# Side-chain replacements in a minibinder against bacterial glutamyl-tRNA amidotransferase

Target, bacterial glutamyl-tRNA amidotransferase (possibly a single domain): MALEDRLVEEMKQAMKSSDKLRLSTIRMIRTAVKNKEIEQRKPLDDEGIIRVIQGMVRKSEESVEQFKAGGRMDLVEKETKEIETMKSYLPQPLSREEVLKVIDQTIEETQATSLKDLGKVMKSLMPKLGGKVDGALVNQWVKERLSP

Starting minibinder, 87 residues: GDDDDDDLANLSDEEAMRIIALAKRLIKIAAAIMKAAGKSYVSYDEFKKLMQALFKLYGDVSEKAFDNLLDDNAGYYYQTFMDALNQ

Computed backbone of the complex, before any changes:
């Protein structure tokens, strides 16, 4: 099922179940997609829609940090649920276990032993992951694995 | 309950998109105003009050539906505003 079709179907289900937060989130996604399609004068394919959603997730994650700093845990809780909804439309990322296995294999292949080898490991590792995991998160996990 | 006809669940797809489009336009105006005032930080509560004031000047949709939209996706709209403020 194309991602656009899934968004429409889940919007209809949210309307039927009166899930107001999910509905507003899906409508925000669909509007952002339509605005991007008008801007580029072409329909977005699944990858284009995924990029839109990823950008929205980044903005929302930034706001969570601001709300935490301001002591607004009520907004943190609500925003976290919105982020979960948006992420549910993204392709399933590799699990932490799956990524750690590839990290360990790459560390062995490159004979990396310490943090000075981080760049060598990342250069070999990132093509293997195919963009299915956040590069900053992967960097953090490799650092942890190379640290004593 | 109260004002159920103004909830996004009760709106047509077209009406909901109009409300979202208005919110994004007013965010640009709000950011321009605060930037001209020399501000680089505006609290969430100040952002909300500014958006409500701009809605009274420019809004052509239900105020309740507009407020519900902003509240339902508060972080996204607030961060969109903060990003525009600091461009």
């Amino acid at each position: 099922m194309a991602l656009e079709d899934r968004l429409v179907e889940e919007m209809k289900q949210a309307m039927k179940s009166s899930d107001k937060l999910r509905l507003s989130t899906i409508r925000m996604i669909r509007t952002a997609v339509k605005n991007k399609e008008i801007e580029q004068r072409k329909p977005l394919d699944d990858e284009g829609i995924i990029r839109v959603i990823q950008g929205m997730v980044r903005k929302s994650e930034e706001s969570v940090e601001q709300f935490k700093a301001g002591g607004r845990m009520d907004l943190v809780e609500k925003e976290t649920k919105e982020i979960e909804t948006m992420k549910s439309y993204l392709p399933q990322p590799l699990s932490r276990e799956e990524v750690l296995k590839v990290i360990d294999q790459t560390i062995e292949e490159t004979q990396a032993t310490s943090l000075k080898d981080l760049g060598k490991v990342m250069k070999s590792l990132m093509p293997k992951l195919g963009g299915k995991v956040d590069g900053a998160l992967v960097n953090q996990w490799v650092k942890e694995r190379l640290s004593p | 309950g109260d004002d159920d006809d103004d909830d996004l669940a009760n709106l047509s797809d077209e009406e909901a998109m109009r409300i979202i489009a208005l919110a994004k336009r007013l965010i640009k105006i709000a950011a321009a105003i605060m930037k001209a005032a020399g501000k680089s930080y505006v609290s969430y509560d100040e952002f909300k009050k500014l958006m409500q004031a701009l809605f009274k000047l420019y809004g052509d949709v239900s105020e309740k539906a507009f407020d519900n939209l902003l509240d339902d996706n508060a972080g996204y709209y607030y961060q969109t505003f903060m990003d525009a403020l600091n461009q």

The target site is mostly helical, with charged residues surrounding hydrophobic ones such as M28, M56, F67 and L75. The binder's N-terminal loop and helix 1 lie along target K20 to K34. Helix 2 reaches target F67, R72 and L75, while helix 3 meets target M28 and the stretch from M56 to E79.

All structures and outcomes here are computational predictions, with no laboratory measurement behind them. Each mutant is built on and compared with the running best, initially the starting design.

## D13→L/A74→G

With D13→L/A74→G, predicted binding is about the same, and the starting design stays. In helix 1, binder D13 forms salt bridges with target R27 and R30, whereas leucine only packs against R30. In helix 3, glycine gives up alanine's marginal contact with target F67 and E79. Packing may offset the lost charge pairs, but the two effects cannot be separated.

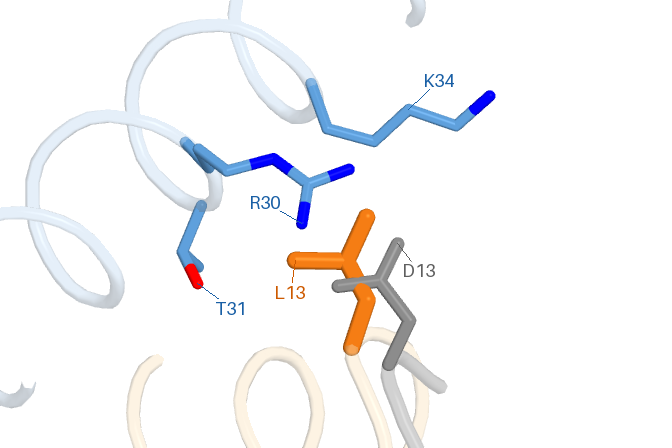
D13→L near target R30, T31 and K34, with the old binder overlaid on the new pose, the old side chain gray, the new one orange and target residues blue. Dashes in these pictures mark polar contacts in a single prediction; the text follows the consensus of the predictions, so the two can differ.

## L8→F/Y77→F

The modelled interface improves with L8→F/Y77→F, which becomes the running best. Binder L8, in the loop, touches target S24 and makes a backbone hydrogen bond to R27; phenylalanine packs against both. Position 77 in helix 3 sheds its hydroxyl but stays on target M28, which binder I20 now reaches too. A more hydrophobic setting may suit that methionine, though neither replacement can be credited alone.

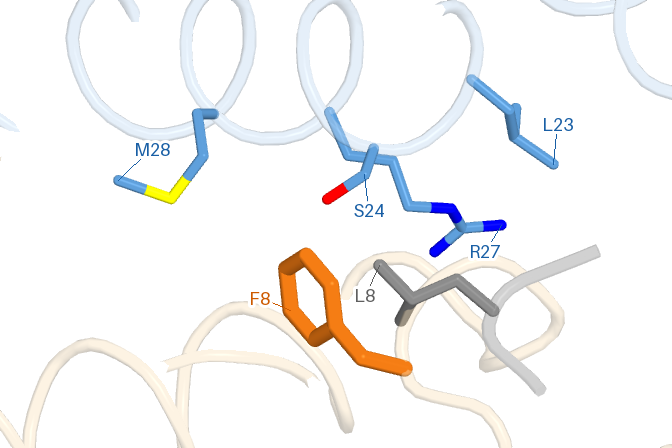
L8→F beside target L23, S24, R27 and M28.

## N73→H

Predicted affinity is higher for N73→H, and it is carried forward. Asparagine at this helix 3 position hydrogen-bonds to target S24 and rests on M28. Histidine keeps both interactions, adds a hydrogen bond to target E82, and packs against S24, T25 and E82. Its ring probably helps by bridging two polar partners while covering more surface. Binder D4 also gains a salt bridge to target K20.

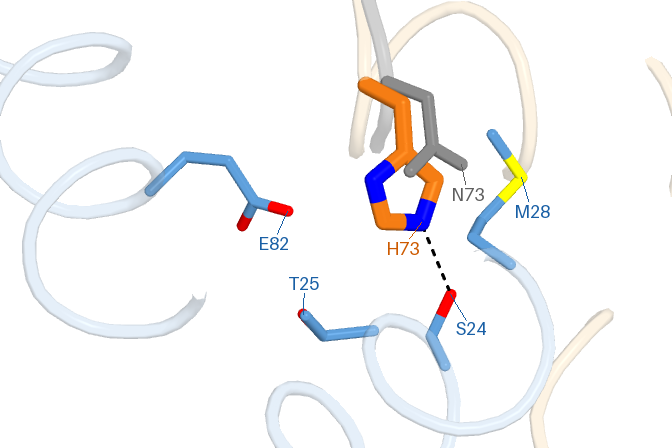
N73→H among target S24, T25, M28 and E82.

## A9→E

A9→E leaves predicted affinity essentially unchanged and is not kept. The loop alanine touches target K20, L23 and S24, and its backbone hydrogen-bonds to R27. Glutamate contacts only K20, forming a salt bridge as binder D4 loses its own. One charge pair seems simply to replace another.

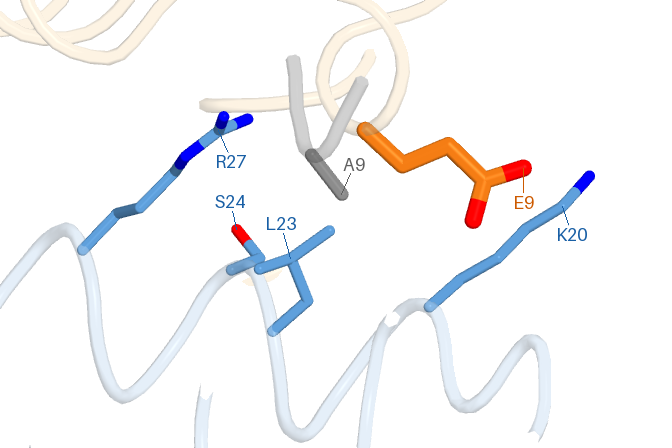
A9→E with target K20, L23, S24 and R27.

## M17→L/M82→S

The M17→L/M82→S mutant performs comparably in silico, so the running best stands. In helix 1, leucine covers target T31 and K34 as methionine does. In helix 3, serine turns a glancing contact with target Q66 into a hydrogen bond. Such a bond may add little where it competes with water.

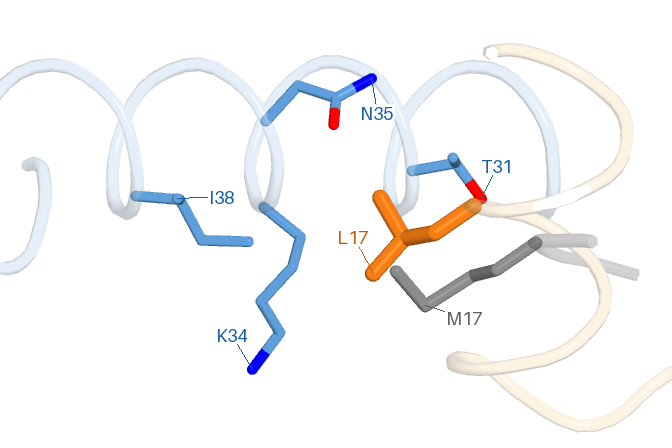
M17→L near target T31, K34, N35 and I38.

## F8→L

The reversion F8→L makes no clear difference to predicted binding, and F8 stays. Phenylalanine here lies against target S24, R27 and M28, whereas leucine offers only a backbone hydrogen bond to R27. The ring therefore appears dispensable, at least with binder H73 and F77 present.

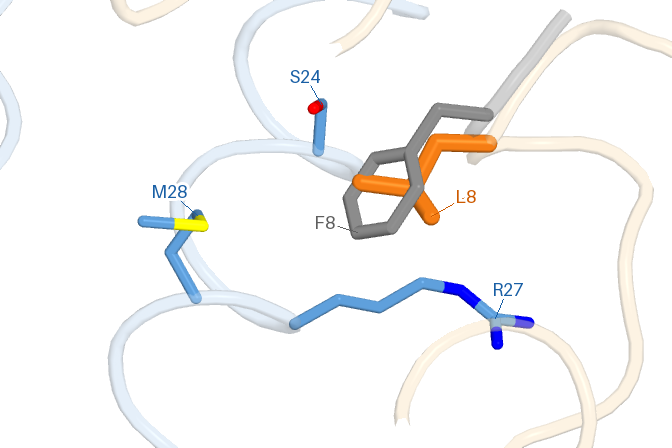
F8→L beside target S24, R27 and M28.

## G75→Y

The modelled interface deteriorates sharply with G75→Y, which is discarded. This helix 3 glycine hydrogen-bonds through its backbone to target E79. Tyrosine instead presses against target S63, V64, F67, L75, V76 and E79. Nearby, binder Y78 loses contact with target Q66, and binder Q79 loses its hydrogen bond to the backbone of target S63. Despite its many contacts, the ring probably wedges the helix away from its close fit.

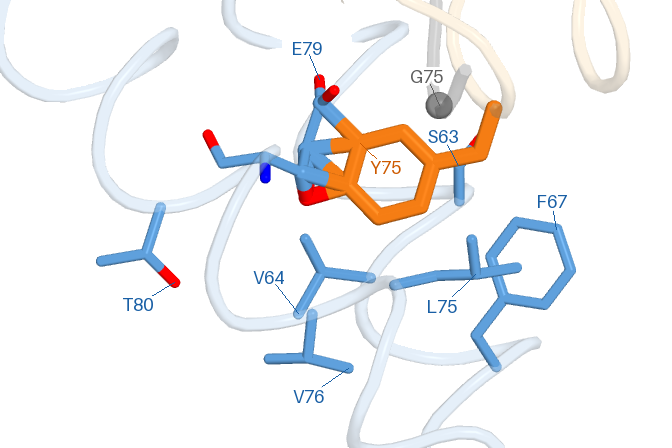
G75→Y among target S63, V64, F67, L75, V76, E79 and T80.

## F77→V

F77→V is expected to bind about as well as the running best and is not adopted. Valine lacks the ring's steady contact with target M28, but binder L69 now packs there. That neighbour may compensate for the shorter side chain.

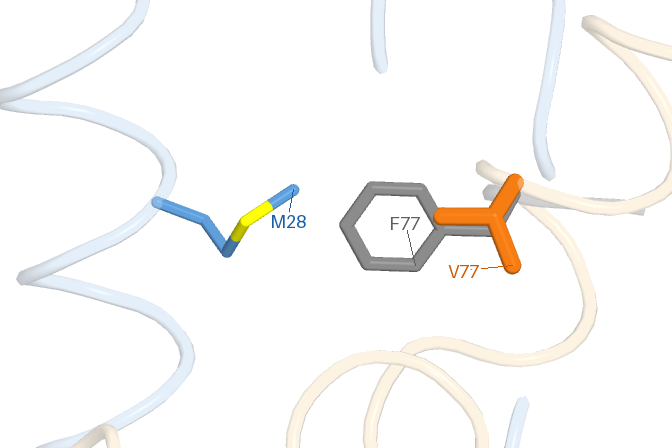
F77→V next to target M28.

## T80→S

Predicted binding holds level with T80→S, and threonine remains. Both side chains only graze target K59 from helix 3, so the methyl group seems to matter little. The salt bridge between binder D4 and target K20 disappears without evident cost.

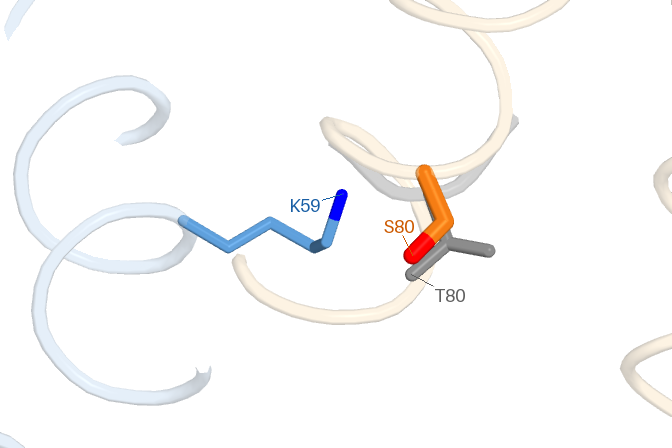
T80→S near target K59.

## H73→V

H73→V is expected to be a weaker binder, so histidine is retained. Valine still touches target M28 but loses the hydrogen bonds to S24 and E82 and the packing against S24, T25 and E82. Binder D72 picks up a hydrogen bond to target S24, apparently without making up the loss. Together with the asparagine comparison, this suggests that the position needs reach and polarity.

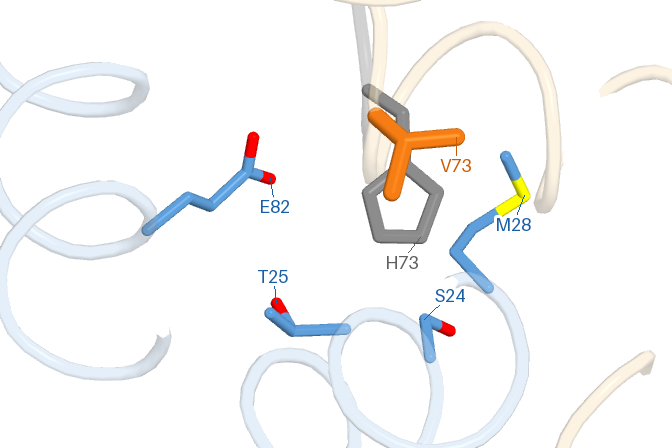
H73→V among target S24, T25, M28 and E82.

## S12→D

S12→D has little effect on predicted affinity and is set aside. The loop serine makes a backbone hydrogen bond to target R27, which aspartate merely brushes. Meanwhile, binder D13 gains a salt bridge to target K34 and binder A16 meets target R27, possibly balancing the loss.

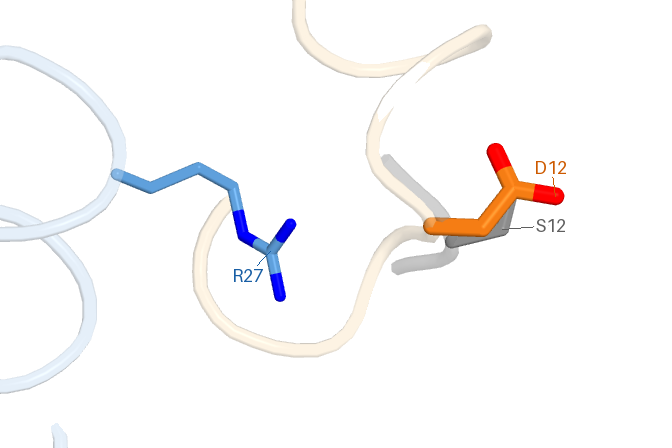
S12→D beside target R27.

## Q79→D

In silico, Q79→D roughly matches the running best, which stays. In helix 3, both residues pack against target K59 and E62 and hydrogen-bond with S63. Aspartate adds a salt bridge to K59 but also puts negative charge near E62. Attraction and repulsion plausibly cancel on this mixed-charge patch.

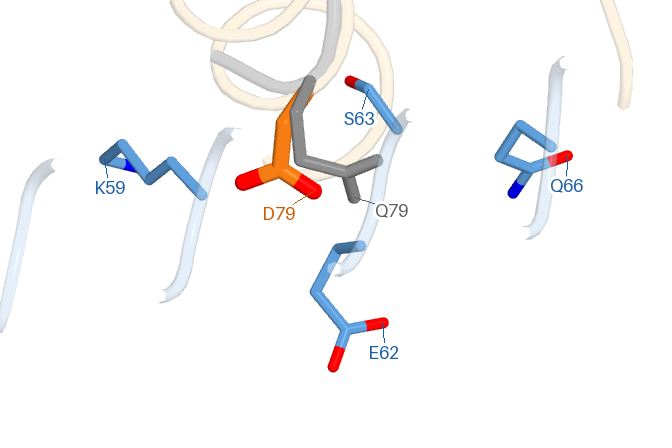
Q79→D with target K59, E62, S63 and Q66.

## A9→T

A9→T gives similar predicted binding and is not carried forward. Threonine keeps alanine's packing against target K20 and L23, but loses the S24 contact and the backbone hydrogen bond to R27. As with glutamate, the exact contacts of this loop position appear unimportant.

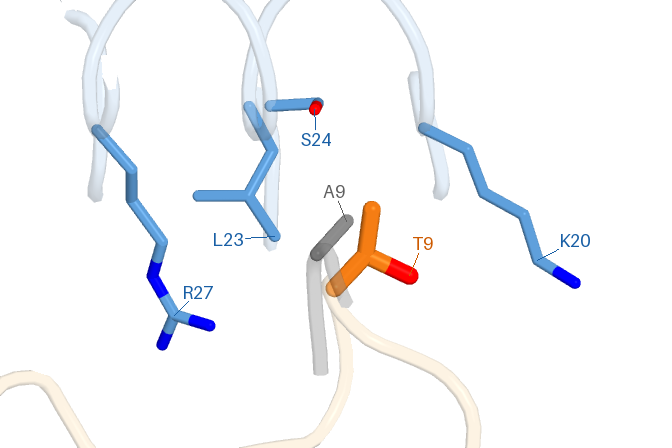
A9→T near target K20, L23, S24 and R27.

## A21→N

Predicted binding is stronger with A21→N, the new running best. Alanine at this helix 1 position makes no lasting target contact, while asparagine hydrogen-bonds to target N35. Binder D13 also gains packing against target M11, and binder A16 and I20 against target R27, although binder D4 and A9 lose contacts. The longer, polar side chain may help seat helix 1 along the target.

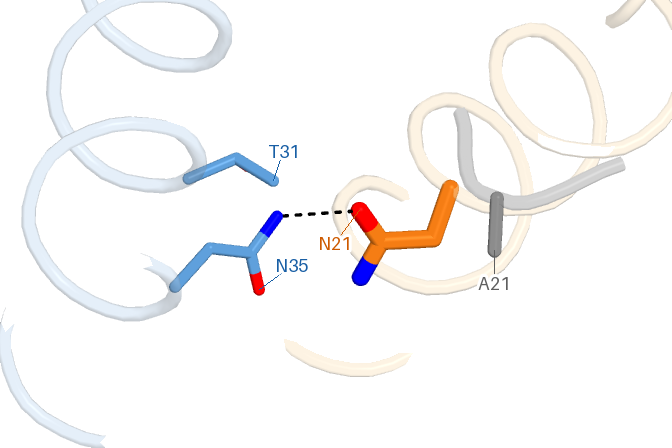
A21→N beside target T31 and N35.

## M17→E/L57→E

Predicted affinity hardly moves with M17→E/L57→E, and neither replacement is kept. Binder E17 loses methionine's contact with target T31, but still packs against K34 and adds a salt bridge to it, perhaps an even trade. Position 57, in helix 2, has no stable target contact with either side chain.

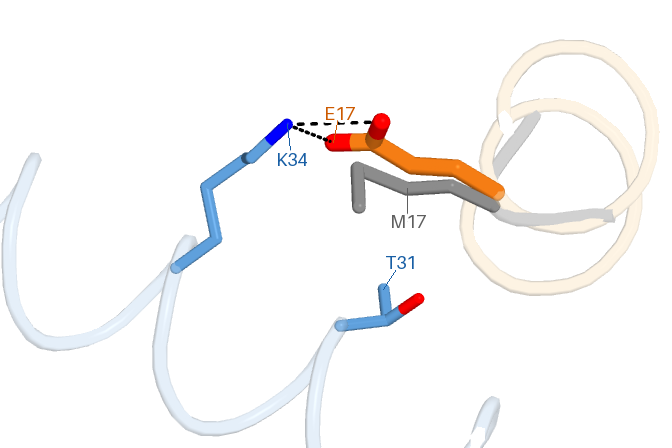
M17→E near target T31 and K34.

## A74→Y/F77→V

The A74→Y/F77→V mutant underperforms in silico and is dropped. Binder A74 only skims target F67, L75 and E79. Tyrosine packs against these and K78 and adds hydrogen bonding to the target backbone, while binder V77 again loses target M28. Because F77→V alone is neutral in an earlier background, crowding by tyrosine is the likelier cause, but no mutant isolates it.

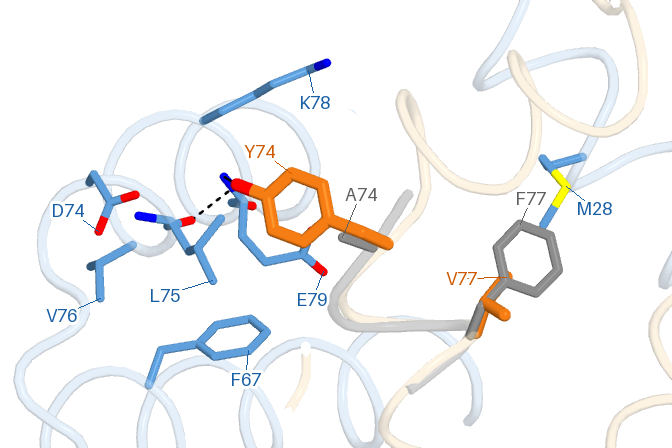
A74→Y/F77→V with target M28, F67, D74, L75, V76, K78 and E79.

## S12→D, repeated

On the current running best, S12→D again leaves predicted binding about the same and is not kept. Serine and aspartate now both make only fleeting contact with target R27, and the added charge forms no salt bridge.

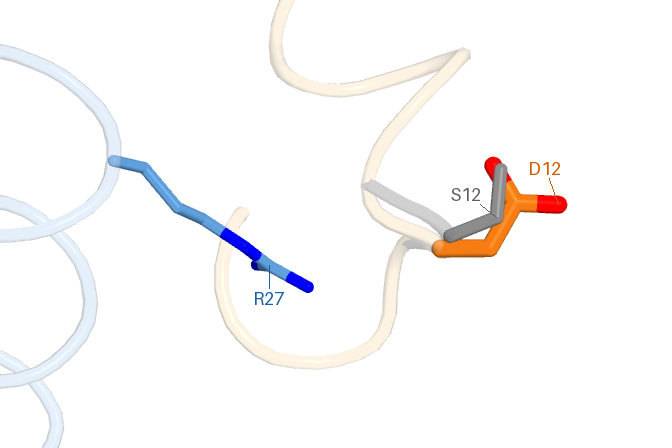
S12→D next to target R27.

## The resulting design

The overall best carries L8→F/A21→N/N73→H/Y77→F. Its interface is modelled with confidence, and its predicted binding is far stronger than that of the starting design.

Final sequence: GDDDDDDFANLSDEEAMRIINLAKRLIKIAAAIMKAAGKSYVSYDEFKKLMQALFKLYGDVSEKAFDNLLDDHAGYFYQTFMDALNQ

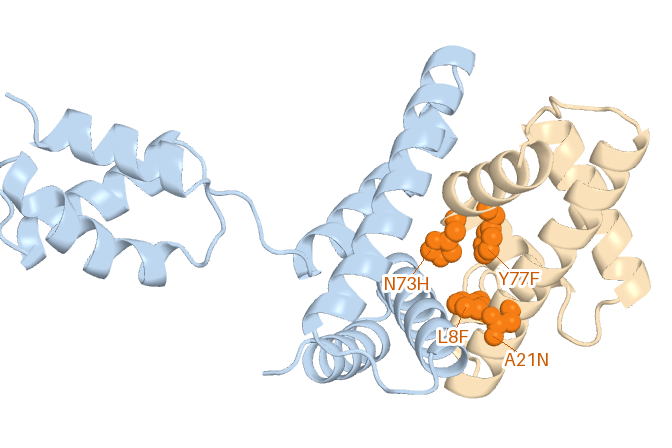
The final complex, with the target pale blue, the binder pale orange and side chains that differ from the start as orange spheres.

## What the predictions favor

The clearest preferences are for polar side chains that reach specific partners: histidine at binder position 73, bridging target S24 and E82, and asparagine at 21, meeting target N35. Around target M28, the best design supplies hydrophobic cover from I20, Y76 and F77. Phenylalanines at 8 and 77 are favored when introduced together, though each separately tolerates a smaller hydrophobic residue.

Other contacts persist from start to finish but are not tested by replacement. Binder Y44 and Y78 lie on target F67, binder Y76 lies on target M56 and K59, and binder D45, D72 and D83 pair with target R72, K78 and K59, respectively.

The predictions favor keeping helix 3 small where it approaches target F67, L75 and E79, with glycine at 75 and probably a small residue at 74. New salt bridges from binder positions 9, 17 and 79 bring no clear predicted gain. The changes to avoid are a bulky ring at 75, probably also at 74, and a short nonpolar side chain at 73.